Side-chain swaps in a minibinder against UPF0250 protein KJO69_11405

The target was UPF0250 protein KJO69_11405 from Gammaproteobacteria, possibly just one domain of it.

Target sequence: MTEATTEELWQFPCNMTFKAMTVARDGIENEVITEIQRHCPGDYSAQIKPSKNGNYYSVSVNIHFQSKAQVESVYKGVHQLDDVKMVL

The site took in a strand surface (K19, M21, Y56, S58, K85 to L88), a lysine-bearing stretch from K49 to N55, a helix face from K68 to H79, and the L9/W10 patch.

The starting binder had 81 residues: SNYTYSILISREEDIGKEPNRASSKLVDESIDDNTYIYQVTFIDDDGDEHTFLLEIDDSPIQLIRVYIDGEFYLAKITLLN

Co-folded model of the target and the binder:
Amino acid sequence: MTEATTEELWQFPCNMTFKAMTVARDGIENEVITEIQRHCPGDYSAQIKPSKNGNYYSVSVNIHFQSKAQVESVYKGVHQLDDVKMVL
Amino acid sequence: SNYTYSILISREEDIGKEPNRASSKLVDESIDDNTYIYQVTFIDDDGDEHTFLLEIDDSPIQLIRVYIDGEFYLAKITLLN
């Protein structure tokens, strides 16, 4: 018996909390949502937690994903935005 | 923060193989919920160094999926104190 494939480890459809660590600036959360919508049409709201030193936002969005390919597209797309430091 | 963590990182497809130990440095924290922002560094199996940010709380064990250079990694964070 072989190890499970990556697709077998991911169970779809699924709801995930997507998180982007961004530079703390006005409007970055809207840019994140816009990029998510390019890959996953839908209505989203962002929850923003600023950091204590003021350098970062943690931008959280709940996303209903249909496939691993959709997850990869969202993660790649958001990570490539200016001022996004990390996607989790 | 005075927390000490063990941080073990592997590619998601390599779960079950020997993970890579990461070092960490606190760089910020959330305003109001015991969440800390660490700069984390590890060397992968190819010898390439990766540095990224993690948001870590005071849970005894955390599993965080991270996207680095087109690949998913799993970070297992264990609170030591």

Each round altered the best design so far, the incumbent. All structures and changes in binding were predicted computationally, and none was confirmed by measurement.

1. Applied to this binder, E29->L was predicted to be detrimental to binding. E29, on the binder's second strand, had made a salt bridge and a backbone hydrogen bond with target K52. The variant could not be placed reliably, so its contacts were unknown, but losing the charge pair was a plausible cause.

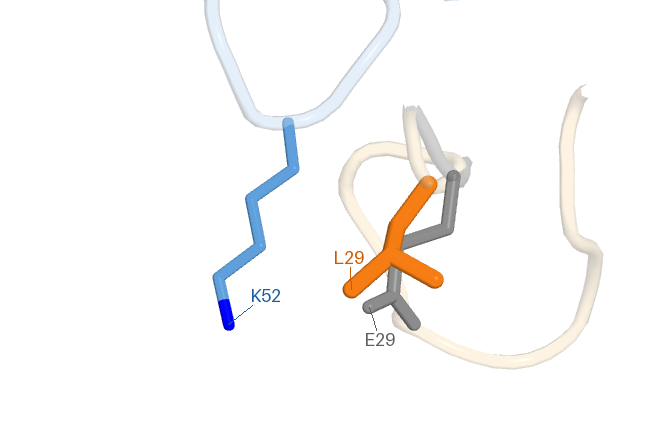
E29->L beside target K52, with the old side chain in gray, the new one in orange and the target's residues in blue. The close-ups each come from a single predicted structure, whose polar contacts are dashed; the text counts only contacts that most of the models share.

2. With E55->R in place, the modelled binder engaged the target far worse than the incumbent did. From the fourth strand, binder E55 had paired with target K19, rested against M21 and hydrogen-bonded to S58. No dependable pose emerged for the variant. I'd infer that arginine replaced attraction to K19 with repulsion.

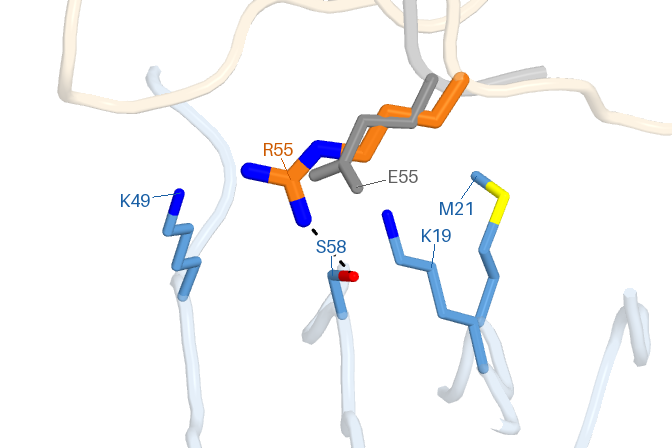
E55->R with target K19, M21, K49 and S58.

3. The E29->Y plus D33->A variant was compared with the incumbent, and its predicted binding was worse. Together the swaps removed the acids that had paired with target K52 and, from a binder loop, target K49. The pose was too uncertain to read, and the cost could not be divided between them.

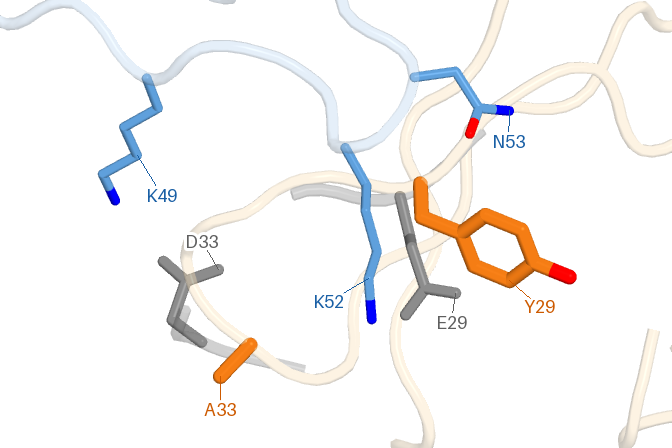
E29->Y and D33->A with target K49, K52 and N53.

4. I'd call S30->M a predicted winner for binding. The loop serine had only grazed target residues K49 to K52, whereas methionine settled against K49, P50 and S51. Its longer, nonpolar chain probably covered surface that serine could hardly reach. Elsewhere, binder L53 gained target M21 and binder I64 lost target L88. M30 was carried forward.

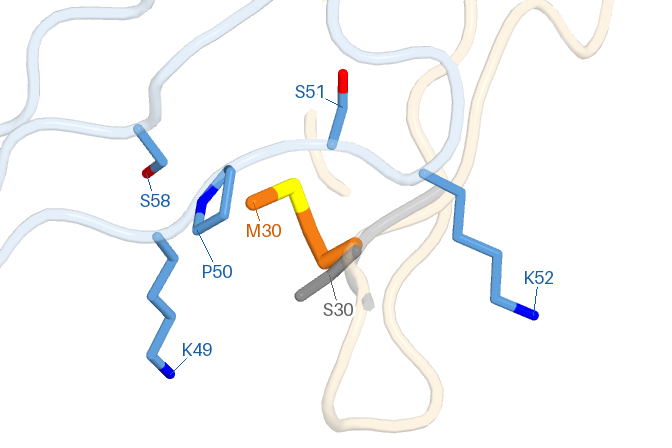
S30->M with target K49, P50, S51, K52 and S58.

5. After M30->Q and R65->D, predicted binding deteriorated. Glutamine, similar in length but polar, merely brushed the patch methionine had covered. On the fifth strand, binder R65 had lain against target W10, while aspartate only skimmed target V87 and L88. Binder E12 and F72 also lost their packing with W10. Either swap could have been responsible.

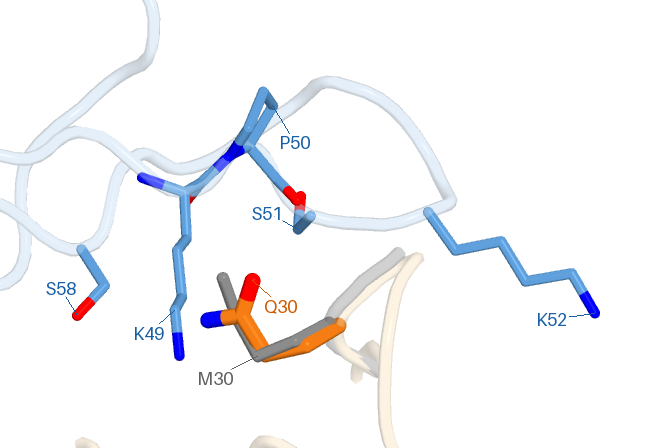
M30->Q with target K49, P50, S51, K52 and S58.

6. For the Y67->S variant, the modelled interface bound worse. The tyrosine, on the binder's fifth strand, had leaned on target Y75, K76 and V87. Serine still reached Y75 and had a backbone hydrogen bond to V87, but lost K76 and the packing against V87. The missing ring was the likely cost.

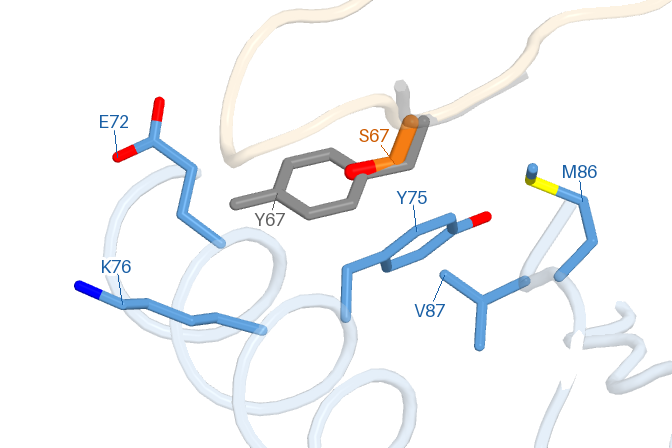
Y67->S with target E72, Y75, K76, M86 and V87.

7. Applied to the same position, Y67->G was predicted to hurt binding. Glycine offered only the backbone hydrogen bond to target V87, and farther away binder E12 lost its hold on target W10. As with serine, backbone pairing apparently could not stand in for a side chain covering the target's helix.

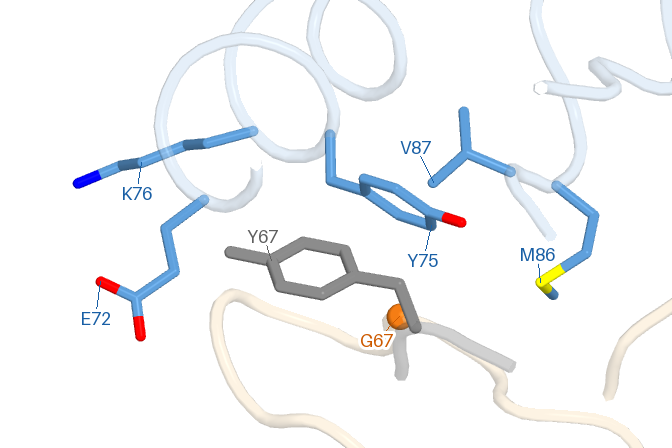
Y67->G with target E72, Y75, K76, M86 and V87.

8. With M30->F in place, the target was predicted to be engaged about as well as by the incumbent. Phenylalanine covered target K49, P50 and S51 and added S58, but neighbouring binder I31 lost its backbone hydrogen bond and packing with P50. Gain and loss may have cancelled. M30 stayed.

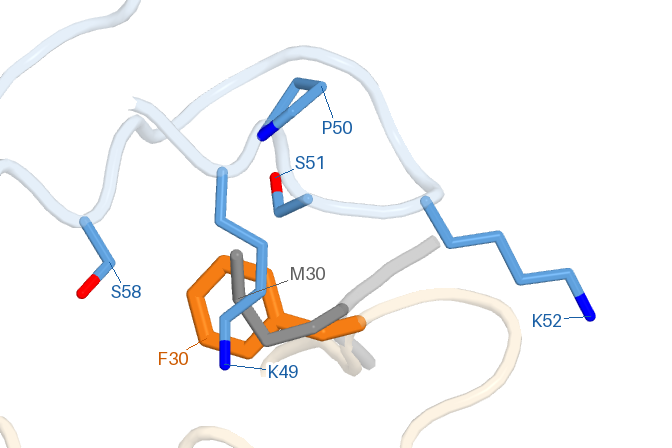
M30->F with target K49, P50, S51, K52 and S58.

9. The L54->W variant was set against the incumbent, and its computed binding was judged worse. This fourth-strand leucine had made only glancing contact with target M21 and L88. Tryptophan reached target M86, while binder E55 stopped packing against target K19. The bulky ring may have disturbed its neighbours, though the contacts did not settle that.

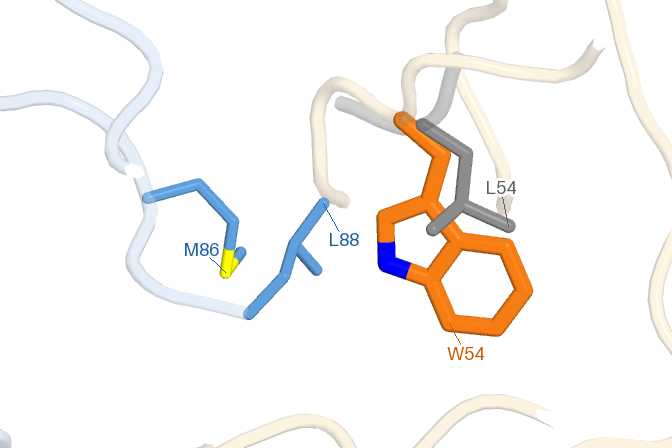
L54->W with target M86 and L88.

10. I'd call D28->L a predicted loser for binding. At this second-strand position, aspartate had hydrogen-bonded to target S51, N53 and the loop backbone, and touched Y56. Leucine, whose side chain cannot hydrogen-bond, held no lasting contact. Binder E29 moved over to S51 and N53 and gave up target K52, suggesting that the acid at 28 had kept this strand aligned.

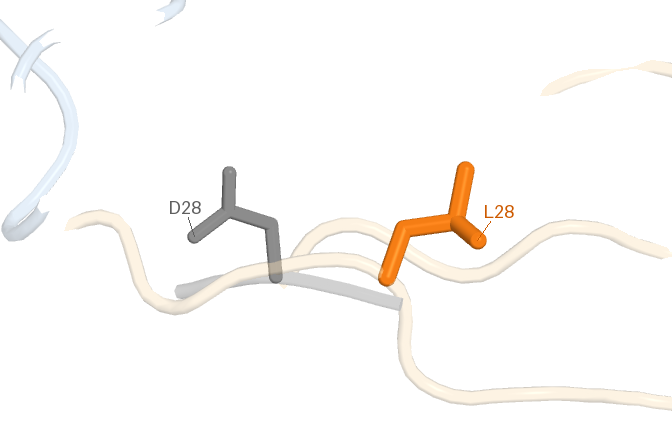
D28->L, with the old binder laid onto the new pose and no target residue close enough to draw.

11. After Y67->W, predicted binding improved. Tryptophan kept tyrosine's contacts with target Y75, K76 and V87, extended to target E72 and H79, and made the backbone hydrogen bond to V87. Taken with serine and glycine, this suggested that the helix face rewarded a broad aromatic surface. W67 joined the incumbent.

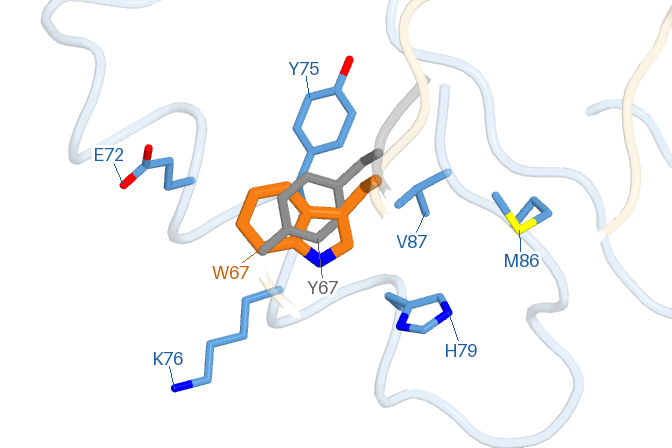
Y67->W with target E72, Y75, K76, H79, M86 and V87.

12. For the D28->E plus V66->L variant, the modelled interface bound better. The longer acid kept hydrogen bonds to target S51 and the N53 backbone and reached target N55, giving up Y56 and the bond to N53's side chain. On the fifth strand, L66 kept valine's contact with target M86 but not L88. Binder D32 now paired with target K49, and binder D33 switched from K49 to K52. Neither swap was tested alone, and both were carried forward.

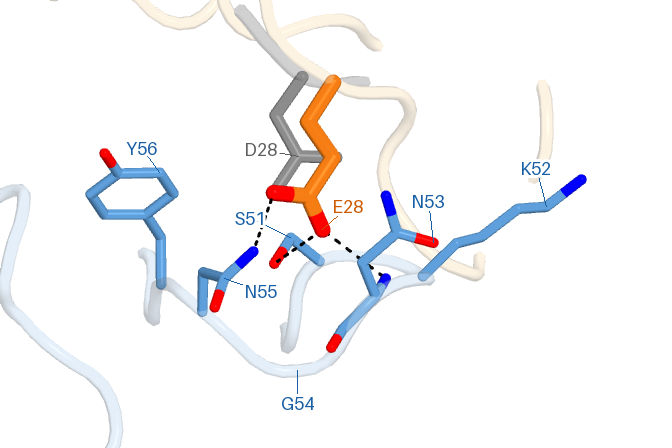
D28->E with target S51, K52, N53, G54, N55 and Y56.

13. Applied to this binder, I15->L was predicted to be neutral for binding. Both side chains touched target L9 from a binder loop, so this nonpolar contact seemed indifferent to where the chain branched. I15 was retained.

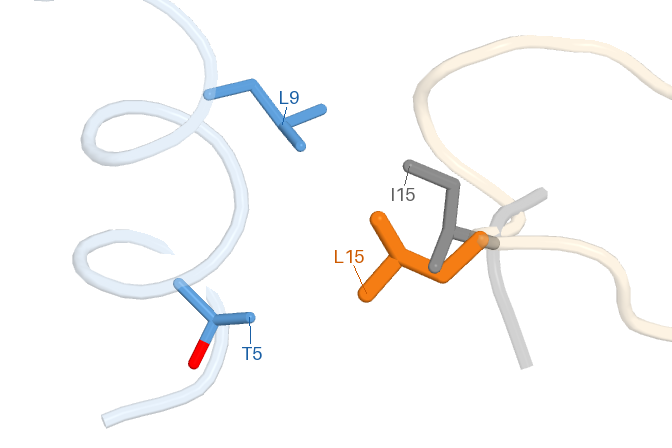
I15->L with target T5 and L9.

14. With I31->L and L53->F in place, the modelled target was engaged worse than by the incumbent. In the binder loop, L31 preserved the backbone hydrogen bond and packing with target P50 but lost K52. On the fourth strand, F53 met target Y56 and K85 just as leucine had. Binder D33 lost its salt bridge to K52, T35 its hydrogen bond to K49, and I64 its contact with L88. The loop may have loosened, but neither swap could be singled out.

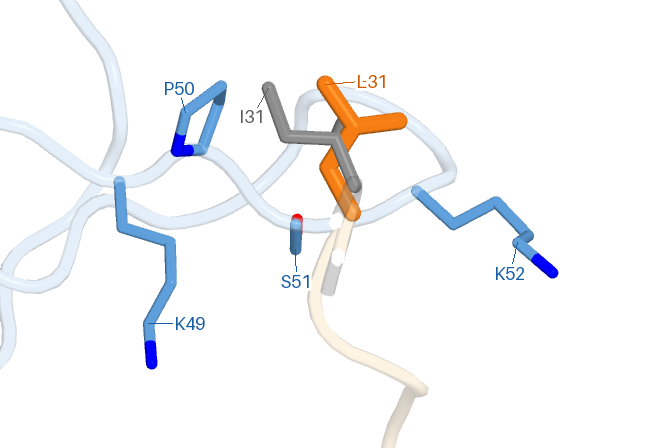
I31->L with target K49, P50, S51 and K52.

15. The E12->K plus D32->E variant was compared with the incumbent, and its predicted binding was far worse. Binder E12, in a loop, had touched target L9, hydrogen-bonded to W10 and paired with K68, while binder D32 had paired with K49. The variant had no trustworthy placement. I'd suspect the charge reversal next to K68, though lengthening the acid at 32 could also have contributed.

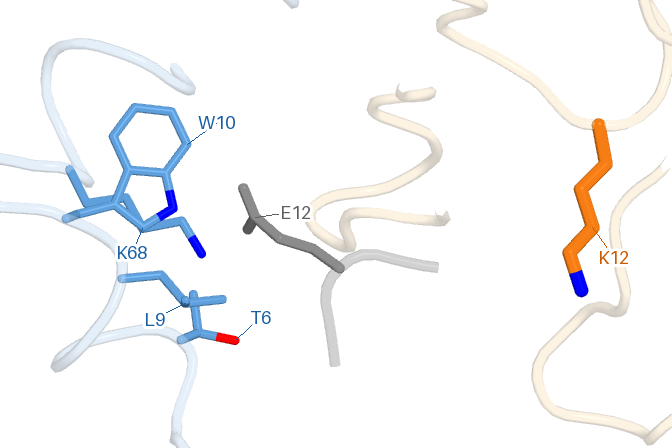
E12->K with target T6, L9, W10 and K68, the variant laid onto the earlier design's pose.

16. I'd call I37->L with L54->W a heavy loser for predicted binding. Third-strand I37 had contacted target M21 and Y56, and leucine kept only Y56. Binder L54 by now rested on target L88, which tryptophan scarcely met. Binder M30 also lost P50, and W67 lost its backbone bond to V87. Tryptophan at 54 had already hurt in round 9, but on a different incumbent, so the share due to L37 remained unclear.

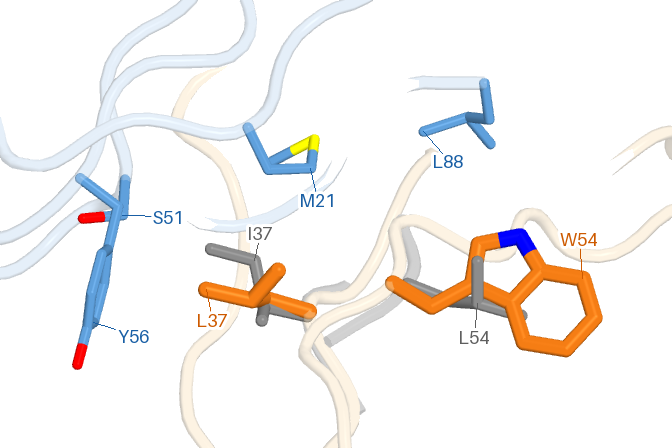
I37->L and L54->W with target M21, S51, Y56 and L88.

17. After Y5->F, predicted binding remained comparable. Neither residue on the binder's first strand made lasting contact with the target, so removing the hydroxyl presumably changed little at the interface. Y5 stayed.

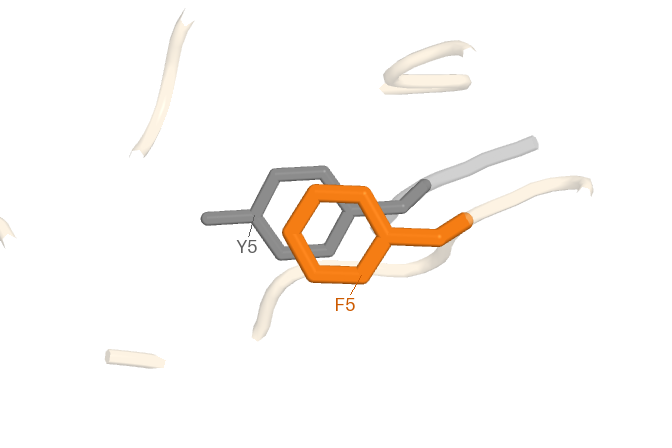
Y5->F, with no target residue close enough to draw.

18. For the E55->W variant, the modelled interface bound worse. Binder E55 had by now formed salt bridges with target K19 and K49, besides its hydrogen bond to S58. Tryptophan spread over target K19, A20, M21, S58 and L88 but supplied none of those polar bonds, and the binder's D32 and D33 lost their existing lysine pairings, with D33 returning to K49. As with arginine, the likely problem was the missing acid, which wider packing did not make up for.

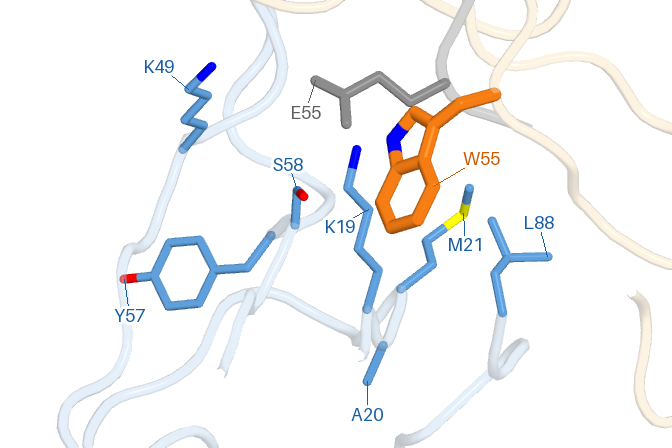
E55->W with target K19, A20, M21, K49, Y57, S58 and L88.

The best design was the incumbent from round 12, carrying D28->E, S30->M, V66->L and Y67->W. It was predicted to bind far better than the start, with a confidently modelled interface.

Final sequence: SNYTYSILISREEDIGKEPNRASSKLVEEMIDDNTYIYQVTFIDDDGDEHTFLLEIDDSPIQLIRLWIDGEFYLAKITLLN

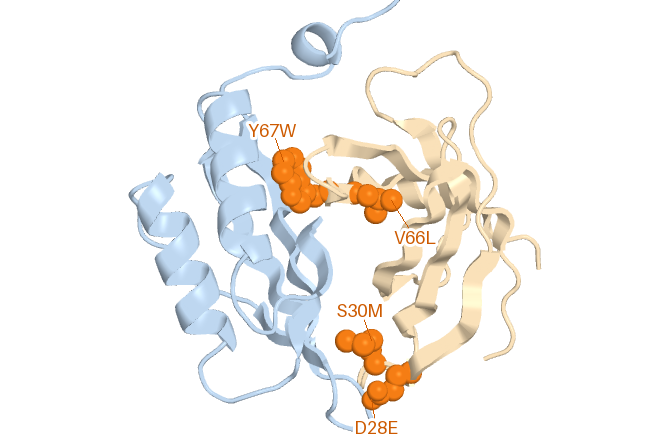
The final complex, with the target in pale blue, the binder in pale orange and the side chains that differ from the start as orange spheres.

So what did this target want? The predictions favored acids facing its lysines, most clearly binder E55 at K19 and K49 and binder E29 at K52. Binder E12, D32 and D33 made similar pairings, but were only changed alongside other swaps. Binder position 28 suited an acid able to hydrogen-bond into the target's S51 to N55 loop.

They also favored a sizeable nonpolar residue at binder position 30, methionine or phenylalanine, over target K49 to S51, and a large aromatic at 67, with tryptophan the best tried, across the Y75 helix face. Between those patches, binder I37, F52, L53, L54, I64 and L66 supplied nonpolar cover for target M21, Y56, M86 and L88, while binder F72 covered W10 and the adjoining helix.

The changes to avoid, on these predictions, were reversing or removing the interface acids, shrinking binder position 67, and putting tryptophan at binder position 54 or 55.